# Editing a minibinder against a DUF2513 protein

The target was a DUF2513 domain-containing protein from Eubacteriales, possibly a single domain of it. Its binding site was mostly helical, combining many hydrophobic side chains with some polar and charged ones.

Target sequence: MKLNPDCMRDILLVMEDIPYDESLSFSKLSNELTSYNEDDLRYSCLKLYEAGFIEVLKRETNHGTLILKIRDITYTGHQSLADIRSDNVWSKTKGVLSKVGSNSVSTISQVASGILTLIIKSELGIT

Starting minibinder, 65 residues: MSERERIRRAIAFLEAQRAQLERLLEQARRGGGGSSVTAIYIWALVYVIDMIDSMLADLRRRQAQ

A model of the two together, with the target as the first chain:
Amino acid sequence: MKLNPDCMRDILLVMEDIPYDESLSFSKLSNELTSYNEDDLRYSCLKLYEAGFIEVLKRETNHGTLILKIRDITYTGHQSLADIRSDNVWSKTKGVLSKVGSNSVSTISQVASGILTLIIKSELGIT
Amino acid sequence: MSERERIRRAIAFLEAQRAQLERLLEQARRGGGGSSVTAIYIWALVYVIDMIDSMLADLRRRQAQ
């Protein structure tokens, strides 16, 4: 399944509008974000959880982890969202992801922190 | 070198790279919060780990044949 960064950001934006002591069920998330199919939404939720951006209610099934609800955005998730909510910053973020996707995994993985840092600095105009 | 051995070596390589990237992701989550550079770095790490997981899934299917 190909990761959809726009779907990931939109999930965070929807969750930010949820009242303090409420959770966001997957069915309600799907109703808010009708432009994404269910597979994109489920995969994006899983990857946001793995990234440490959201707290979830999950269930282990014969087919893997199923995200039932998003309970909250983590501190790291809030810090990230504060920056990427800007369409200008988000465009630069997607530029970095595009450059990462166009490089071989073996090149990036062998020197990941160094190459990723250079790509980010180049995209942001930092020397 | 046989195809089976090429697949085994590729899996071992990608597993090692994945483990390194996971350590970097954990470090970034704990210590580096609060800047757009750090946020973009975390997004990039998540993206590369996902690419590796897709490649591993394909190689493991071929290994089982």
């Amino acid at each position: 399944m190909k990761l959809n960064p726009d779907c990931m950001r939109d999930i965070l934006l929807v969750m930010e509008d949820i009242p303090y002591d409420e959770s966001l069920s997957f069915s309600k998330l799907s109703n808010e974000l009708t432009s994404y199919n269910e597979d994109d939404l489920r995969y994006s939720c899983l990857k946001l959880y793995e990234a440490g951006f959201i707290e979830v209610l999950k269930r282990e099934t014969n087919h893997g982890t199923l995200i039932l609800k998003i309970r909250d955005i983590t501190y790291t998730g809030h810090q990230s969202l504060a920056d990427i909510r800007s369409d200008n910053v988000w465009s630069k973020t997607k530029g970095v992801l595009s450059k990462v996707g166009s490089n071989s995994v073996s090149t990036i993985s062998q020197v990941a922190s160094g190459i990723l840092t250079l790509i980010i600095k180049s995209e942001l105009g930092i020397t | 070198m046989s195809e089976r051995e090429r697949i085994r070596r590729a899996i071992a390589f990608l597993e090692a790279q994945r483990a390194q990237l996971e350590r970097l992701l954990e470090q970034a989550r704990r210590g580096g919060g609060g800047s757009s550079v750090t946020a973009i770095y975390i997004w990039a790490l998540v993206y590369v780990i996902d690419m590796i997981d897709s490649m591993l899934a394909d190689l493991r299917r071929r290994q089982a044949q």

The binder met the site mainly through its second helix. Each round edited the baseline, meaning the best design so far. All structures and binding outcomes were computed predictions, not measurements.

## Round 1: Y41D

Y41D was predicted to weaken binding. On the binder's second helix, Tyr41 had rested against the target's Ser113, Leu116 and Ile120. The aspartate variant could not be placed reliably, perhaps because a short, charged side chain suited this largely nonpolar patch poorly.

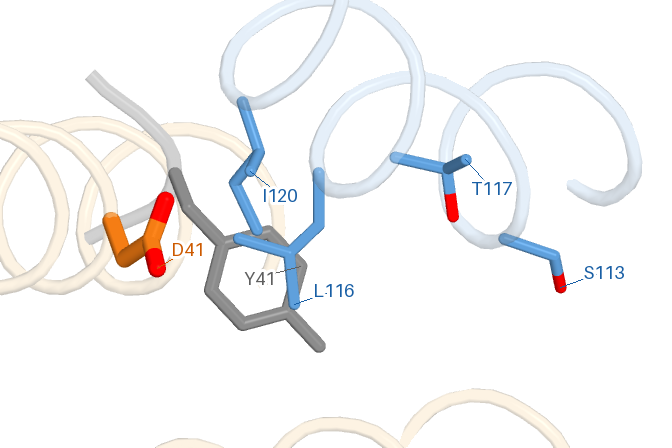
Y41D near target Ser113, Leu116 and Ile120, with the old side chain gray, the new one orange and target residues blue. These views use one predicted model apiece and draw its polar contacts as dashes; the discussion ignores those that don't recur across predictions.

## Round 2: Y41S

Y41S also came out behind in the prediction, with no clear binding position. Serine carried no charge, so losing the ring against target Leu116 and Ile120 was a plausible cause of both setbacks.

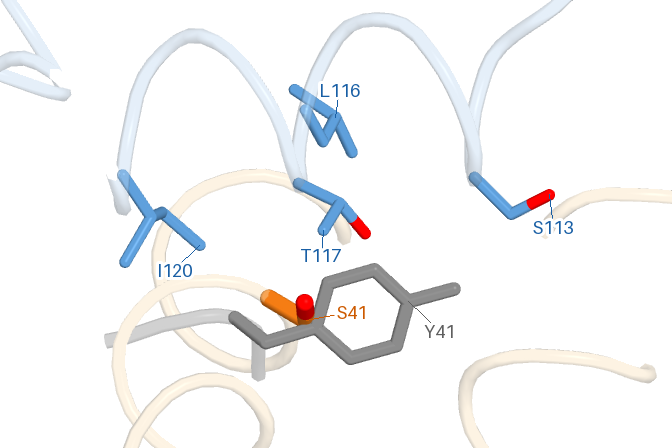
Y41S overlaid on the earlier pose, near target Ser113, Leu116 and Ile120.

## Round 3: Q20K and A39L

Together, Q20K and A39L were expected to help, and both entered the baseline. On the second helix, Ala39 had only grazed target Ser80 and Asp83, whereas leucine settled against Gln79 and Ser80. First-helix position 20 traded a faint contact with target Ser109 for one with Ala112.

Elsewhere, binder Arg29 reached target Ala51, while the binder's Gly33 backbone and Ser36 gained hydrogen bonds to target Gln79 and Asp83, respectively. Leucine may have filled spare room, but neither edit was tested alone.

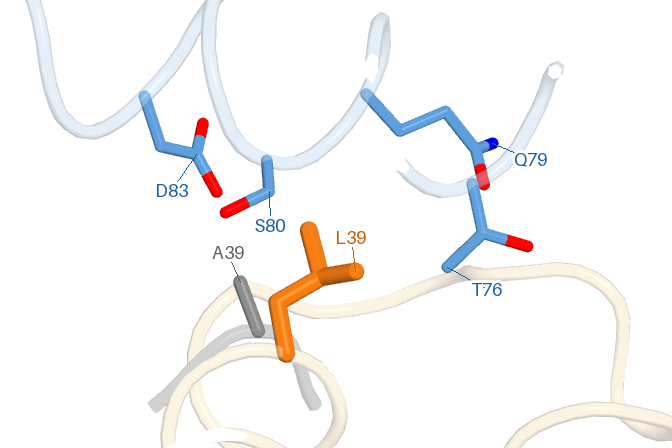
A39L beside target Thr76, Gln79, Ser80 and Asp83.

## Round 4: R29V

R29V was predicted to be very damaging. From the first helix, Arg29 had touched target Ala51 and hydrogen-bonded to the backbone of Glu50. Valine offered neither the reach nor a side-chain donor, which may explain why the complex became uncertain.

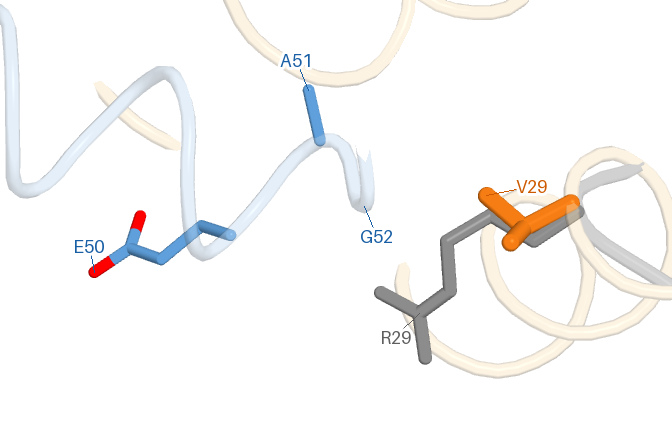
R29V superimposed on the earlier pose, with target Glu50, Ala51 and Gly52.

## Round 5: L39I and W43F

L39I with W43F was predicted to be tolerated, leaving the baseline unchanged. On the second helix, isoleucine kept leucine's contacts with target Gln79 and Ser80. Phenylalanine still met target Met8, Phe53, Ile84 and Trp90, but lacked tryptophan's Leu97 contact and hydrogen bond to Ser80. That bond seemed dispensable here, although shifted contacts elsewhere may have compensated.

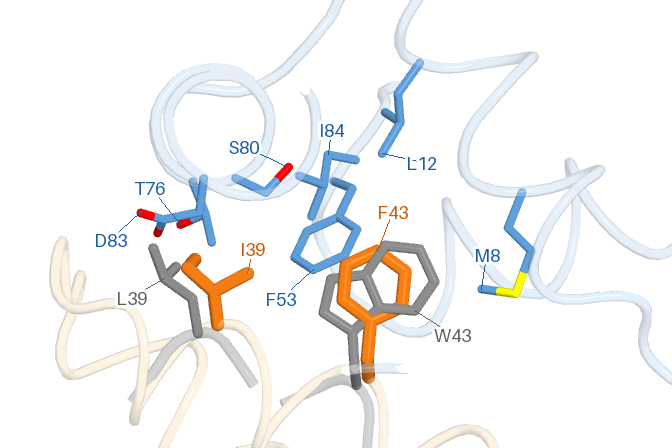
W43F and L39I among target Met8, Phe53, Ser80 and Ile84.

## Round 6: D53L

D53L was expected to hurt badly. Asp53, on the second helix, had only brushed target Lys47, yet the variant had no dependable placement. So light a contact hardly explained the drop, though lost charge attraction may have contributed.

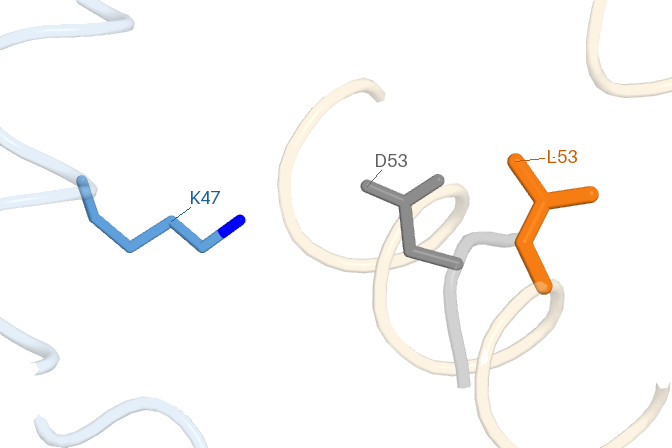
D53L laid onto the earlier pose beside target Lys47.

## Round 7: Y47M

Y47M came out far behind in the prediction. The second helix's Tyr47 had leaned on target Leu3 and Leu97, and methionine left the arrangement unresolved. A flexible hydrophobic chain was apparently no substitute for the broad ring.

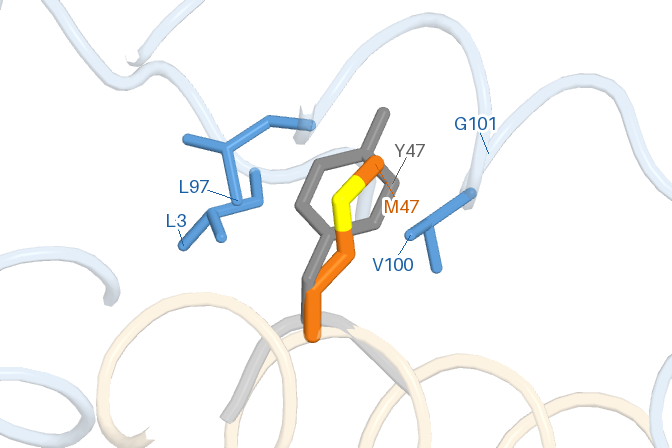
Y47M with target Leu3, Leu97, Val100 and Gly101.

## Round 8: M51Q

M51Q was predicted to strengthen binding and was carried forward. On the second helix, Met51 had lain against target Gly101. Glutamine kept that contact and added a hydrogen bond to the glycine's backbone. Its amide probably suited the accessible backbone better, though contacts also shifted elsewhere.

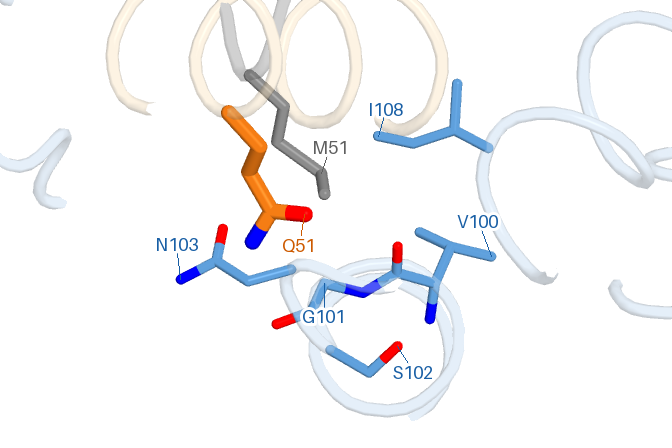
M51Q near target Val100, Gly101, Ser102 and Asn103.

## Round 9: L25R and L39F

L25R plus L39F was predicted to weaken binding sharply. First-helix position 25 stayed at the fringe of target Glu50, while Phe39 added target Thr76 to leucine's partners. Binder Asp50 gained a salt bridge to target Lys47, but binder Arg29 and Ile42 both lost target Ala51. The bulkier ring may have nudged the binder aside, though the two edits' effects could not be separated.

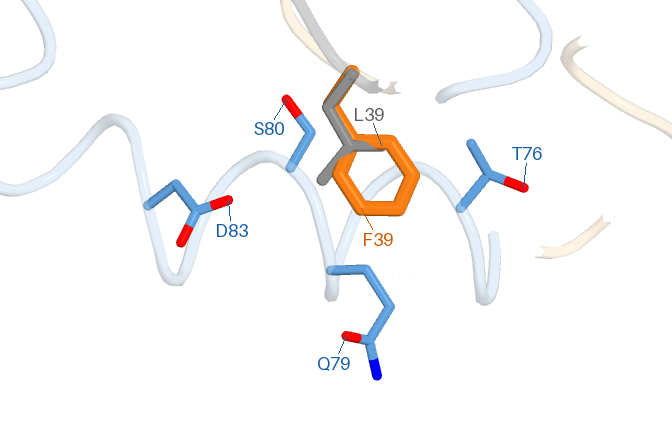
L39F beside target Thr76, Gln79, Ser80 and Asp83.

## Round 10: R29V and G33L

Combining R29V with G33L was expected to hurt severely. Binder Arg29 had contacted target Ala51, and the binder's loop residue Gly33 had skimmed target Gln79. No convincing complex emerged, as with R29V alone, so the loop leucine offered no evident rescue.

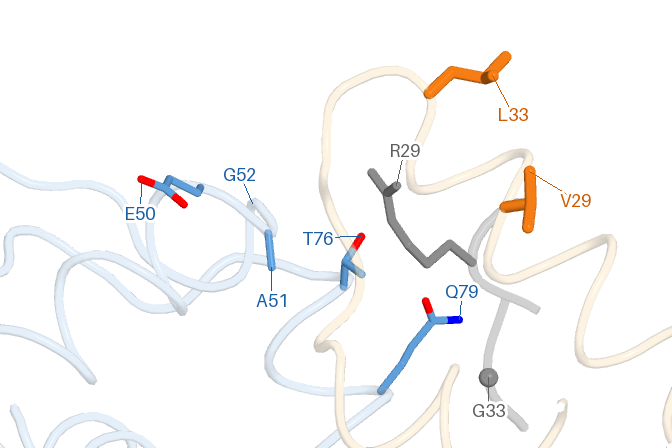
R29V and G33L with target Glu50, Ala51, Thr76 and Gln79.

## Round 11: Y41H

Y41H was predicted to be highly damaging. Binder Tyr41 had covered target Leu116 and Ile120, and histidine left the docking in doubt. A ring alone seemed insufficient, since all three replacements tried here were smaller and more polar than tyrosine.

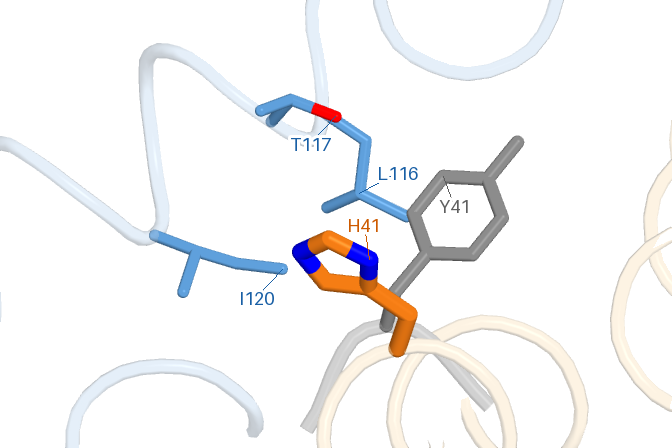
Y41H overlaid on the earlier pose, near target Leu116, Thr117 and Ile120.

## Round 12: A44V and Y47I

The prediction put A44V with Y47I far behind. On the second helix, Ala44 had faced target Leu116, while Tyr47 had met target Pro5, Leu97 and Gly101. The variant found no settled position. Crowding at 44, ring loss at 47 or the lower helix preference of branched valine and isoleucine could each have contributed.

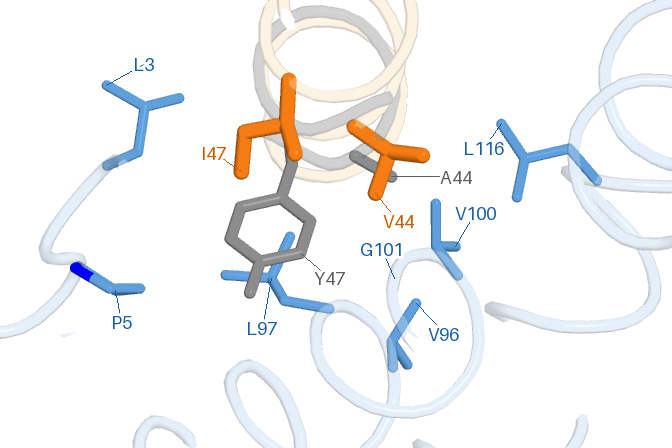
Y47I and A44V among target Pro5, Leu97, Gly101 and Leu116.

## Round 13: I42F and D50E

I42F and D50E together were predicted to weaken binding greatly. On the second helix, Ile42 had nestled against target Ala51 and Phe53, while Asp50 had touched target Leu3 and hydrogen-bonded to Tyr43. Both side chains grew, so crowding was plausible, but the modelled complex was too uncertain to tell.

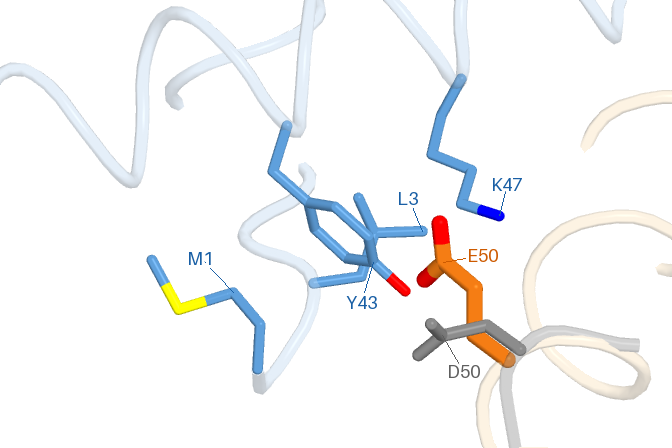
D50E superimposed on the earlier pose, with target Leu3, Tyr43 and Lys47.

## Round 14: R29M

R29M was expected to hurt considerably. Binder Arg29 had rested on target Ala51, and methionine gave no trustworthy arrangement despite its length. Together with the valine result, this suggested that arginine's charged, hydrogen-bonding tip mattered near target Glu50.

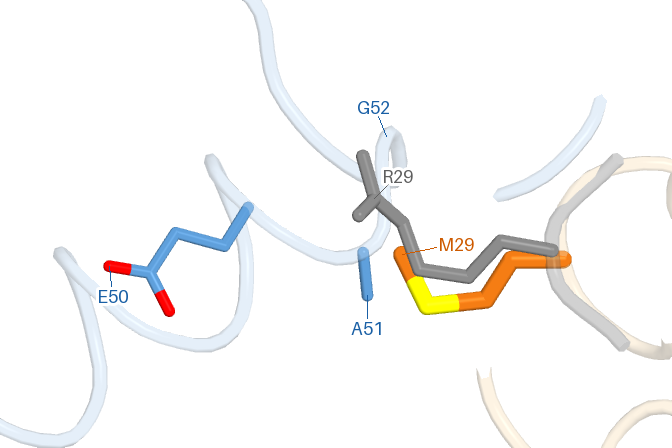
R29M beside target Glu50, Ala51 and Gly52.

## Round 15: G33E

G33E came out about level in the prediction and was not kept. The loop glycine had lightly touched target Gln79, while glutamate made no lasting target contact, perhaps pointing into solvent.

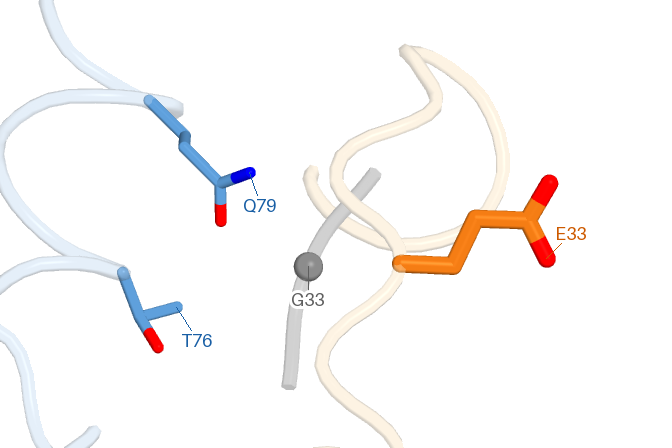
G33E near target Thr76 and Gln79.

## Round 16: I40V

I40V was predicted to be severely damaging. On the second helix, Ile40 had sat among target Thr93, Val96, Ile120 and Leu124. Removing just one carbon made the binder's placement unreliable, suggesting that this hydrophobic patch needed a close fit.

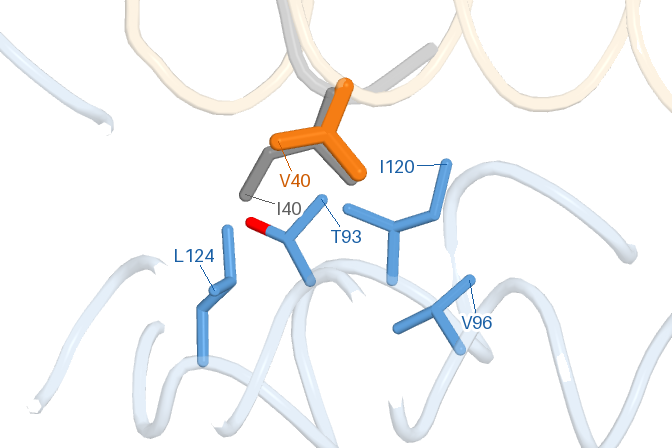
I40V among target Thr93, Val96, Ile120 and Leu124.

## Round 17: K20F and I52K

K20F with I52K came out a long way behind in the prediction. Binder Lys20 had only grazed target Ala112, while the second helix's Ile52 had pressed on target Ile108. The complex became ill-defined, possibly because a charge replaced hydrophobic packing, though K20F could also have been responsible.

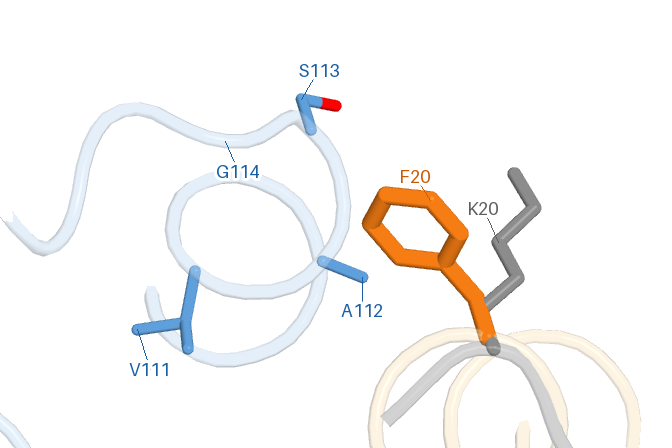
K20F laid onto the earlier pose, near target Val111, Ala112 and Ser113.

## Round 18: W43A

W43A was predicted to weaken binding drastically. Binder Trp43 had lodged among target Met8, Phe53, Ile84, Trp90 and Thr93, hydrogen-bonding to Ser80. Alanine yielded no clear binding mode, presumably because it vacated space that phenylalanine could still largely fill.

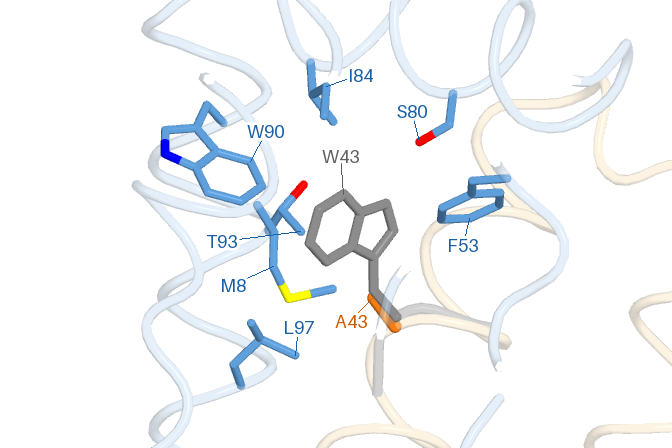
W43A overlaid on the earlier pose, among target Met8, Phe53, Ile84 and Trp90.

## Round 19: D50S

D50S was predicted to be advantageous and joined the baseline. Serine kept aspartate's contacts with target Leu3 and Tyr43 but lost the hydrogen bond to Tyr43, and binder Trp43 lost touch with target Thr93. These losses did not explain the gain. A small, neutral side chain may simply have been easier to bury.

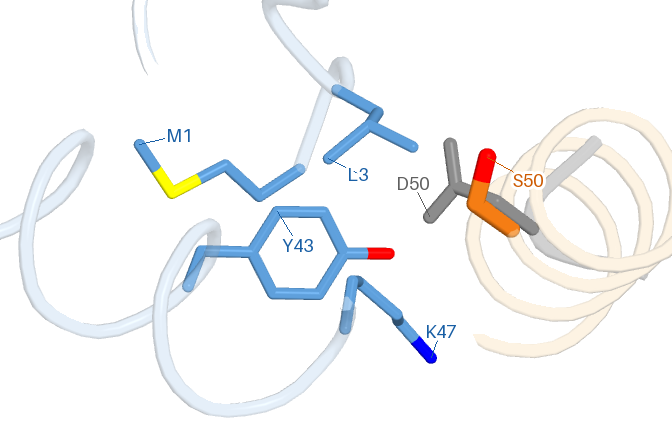
D50S beside target Met1, Leu3, Tyr43 and Lys47.

## The final design

The best design carried Q20K, A39L, D50S and M51Q, and came out far ahead of the start in the prediction.

Final sequence: MSERERIRRAIAFLEAQRAKLERLLEQARRGGGGSSVTLIYIWALVYVISQIDSMLADLRRRQAQ

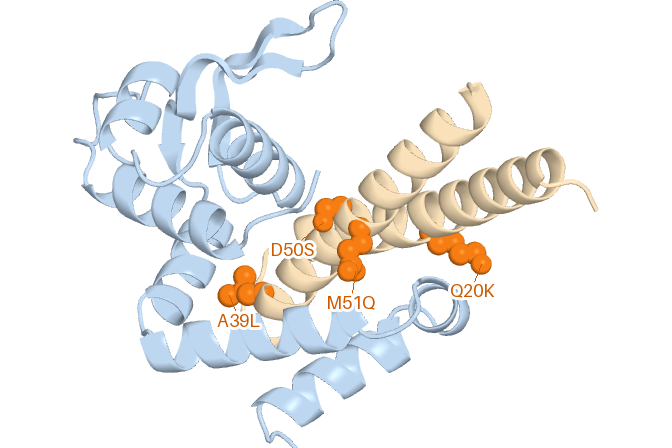
The final complex, with the target pale blue, the binder pale orange and side chains changed from the start as orange spheres.

## What this target wants

The predictions favored a hydrophobic face on the binder's second helix: isoleucine at 40 against target Val96, Ile120 and Leu124, tyrosine at 41 over target Leu116 and Ile120, a large aromatic at 43 near target Phe53 and Trp90, and tyrosine at 47 beside target Leu97.

Around that core, they favored binder Arg29 near target Glu50, and binder Asp53, which formed a salt bridge with target Lys47 in the final model. Neutral polar residues suited binder positions 50 and 51, although Gln51's hydrogen bond did not appear among the final contacts. Leucine or isoleucine appeared suitable at 39, each tested only alongside another edit.

The predictions argued against trimming binder Ile40, replacing either interface tyrosine with something smaller, removing the ring at 43, or making positions 29 or 53 hydrophobic.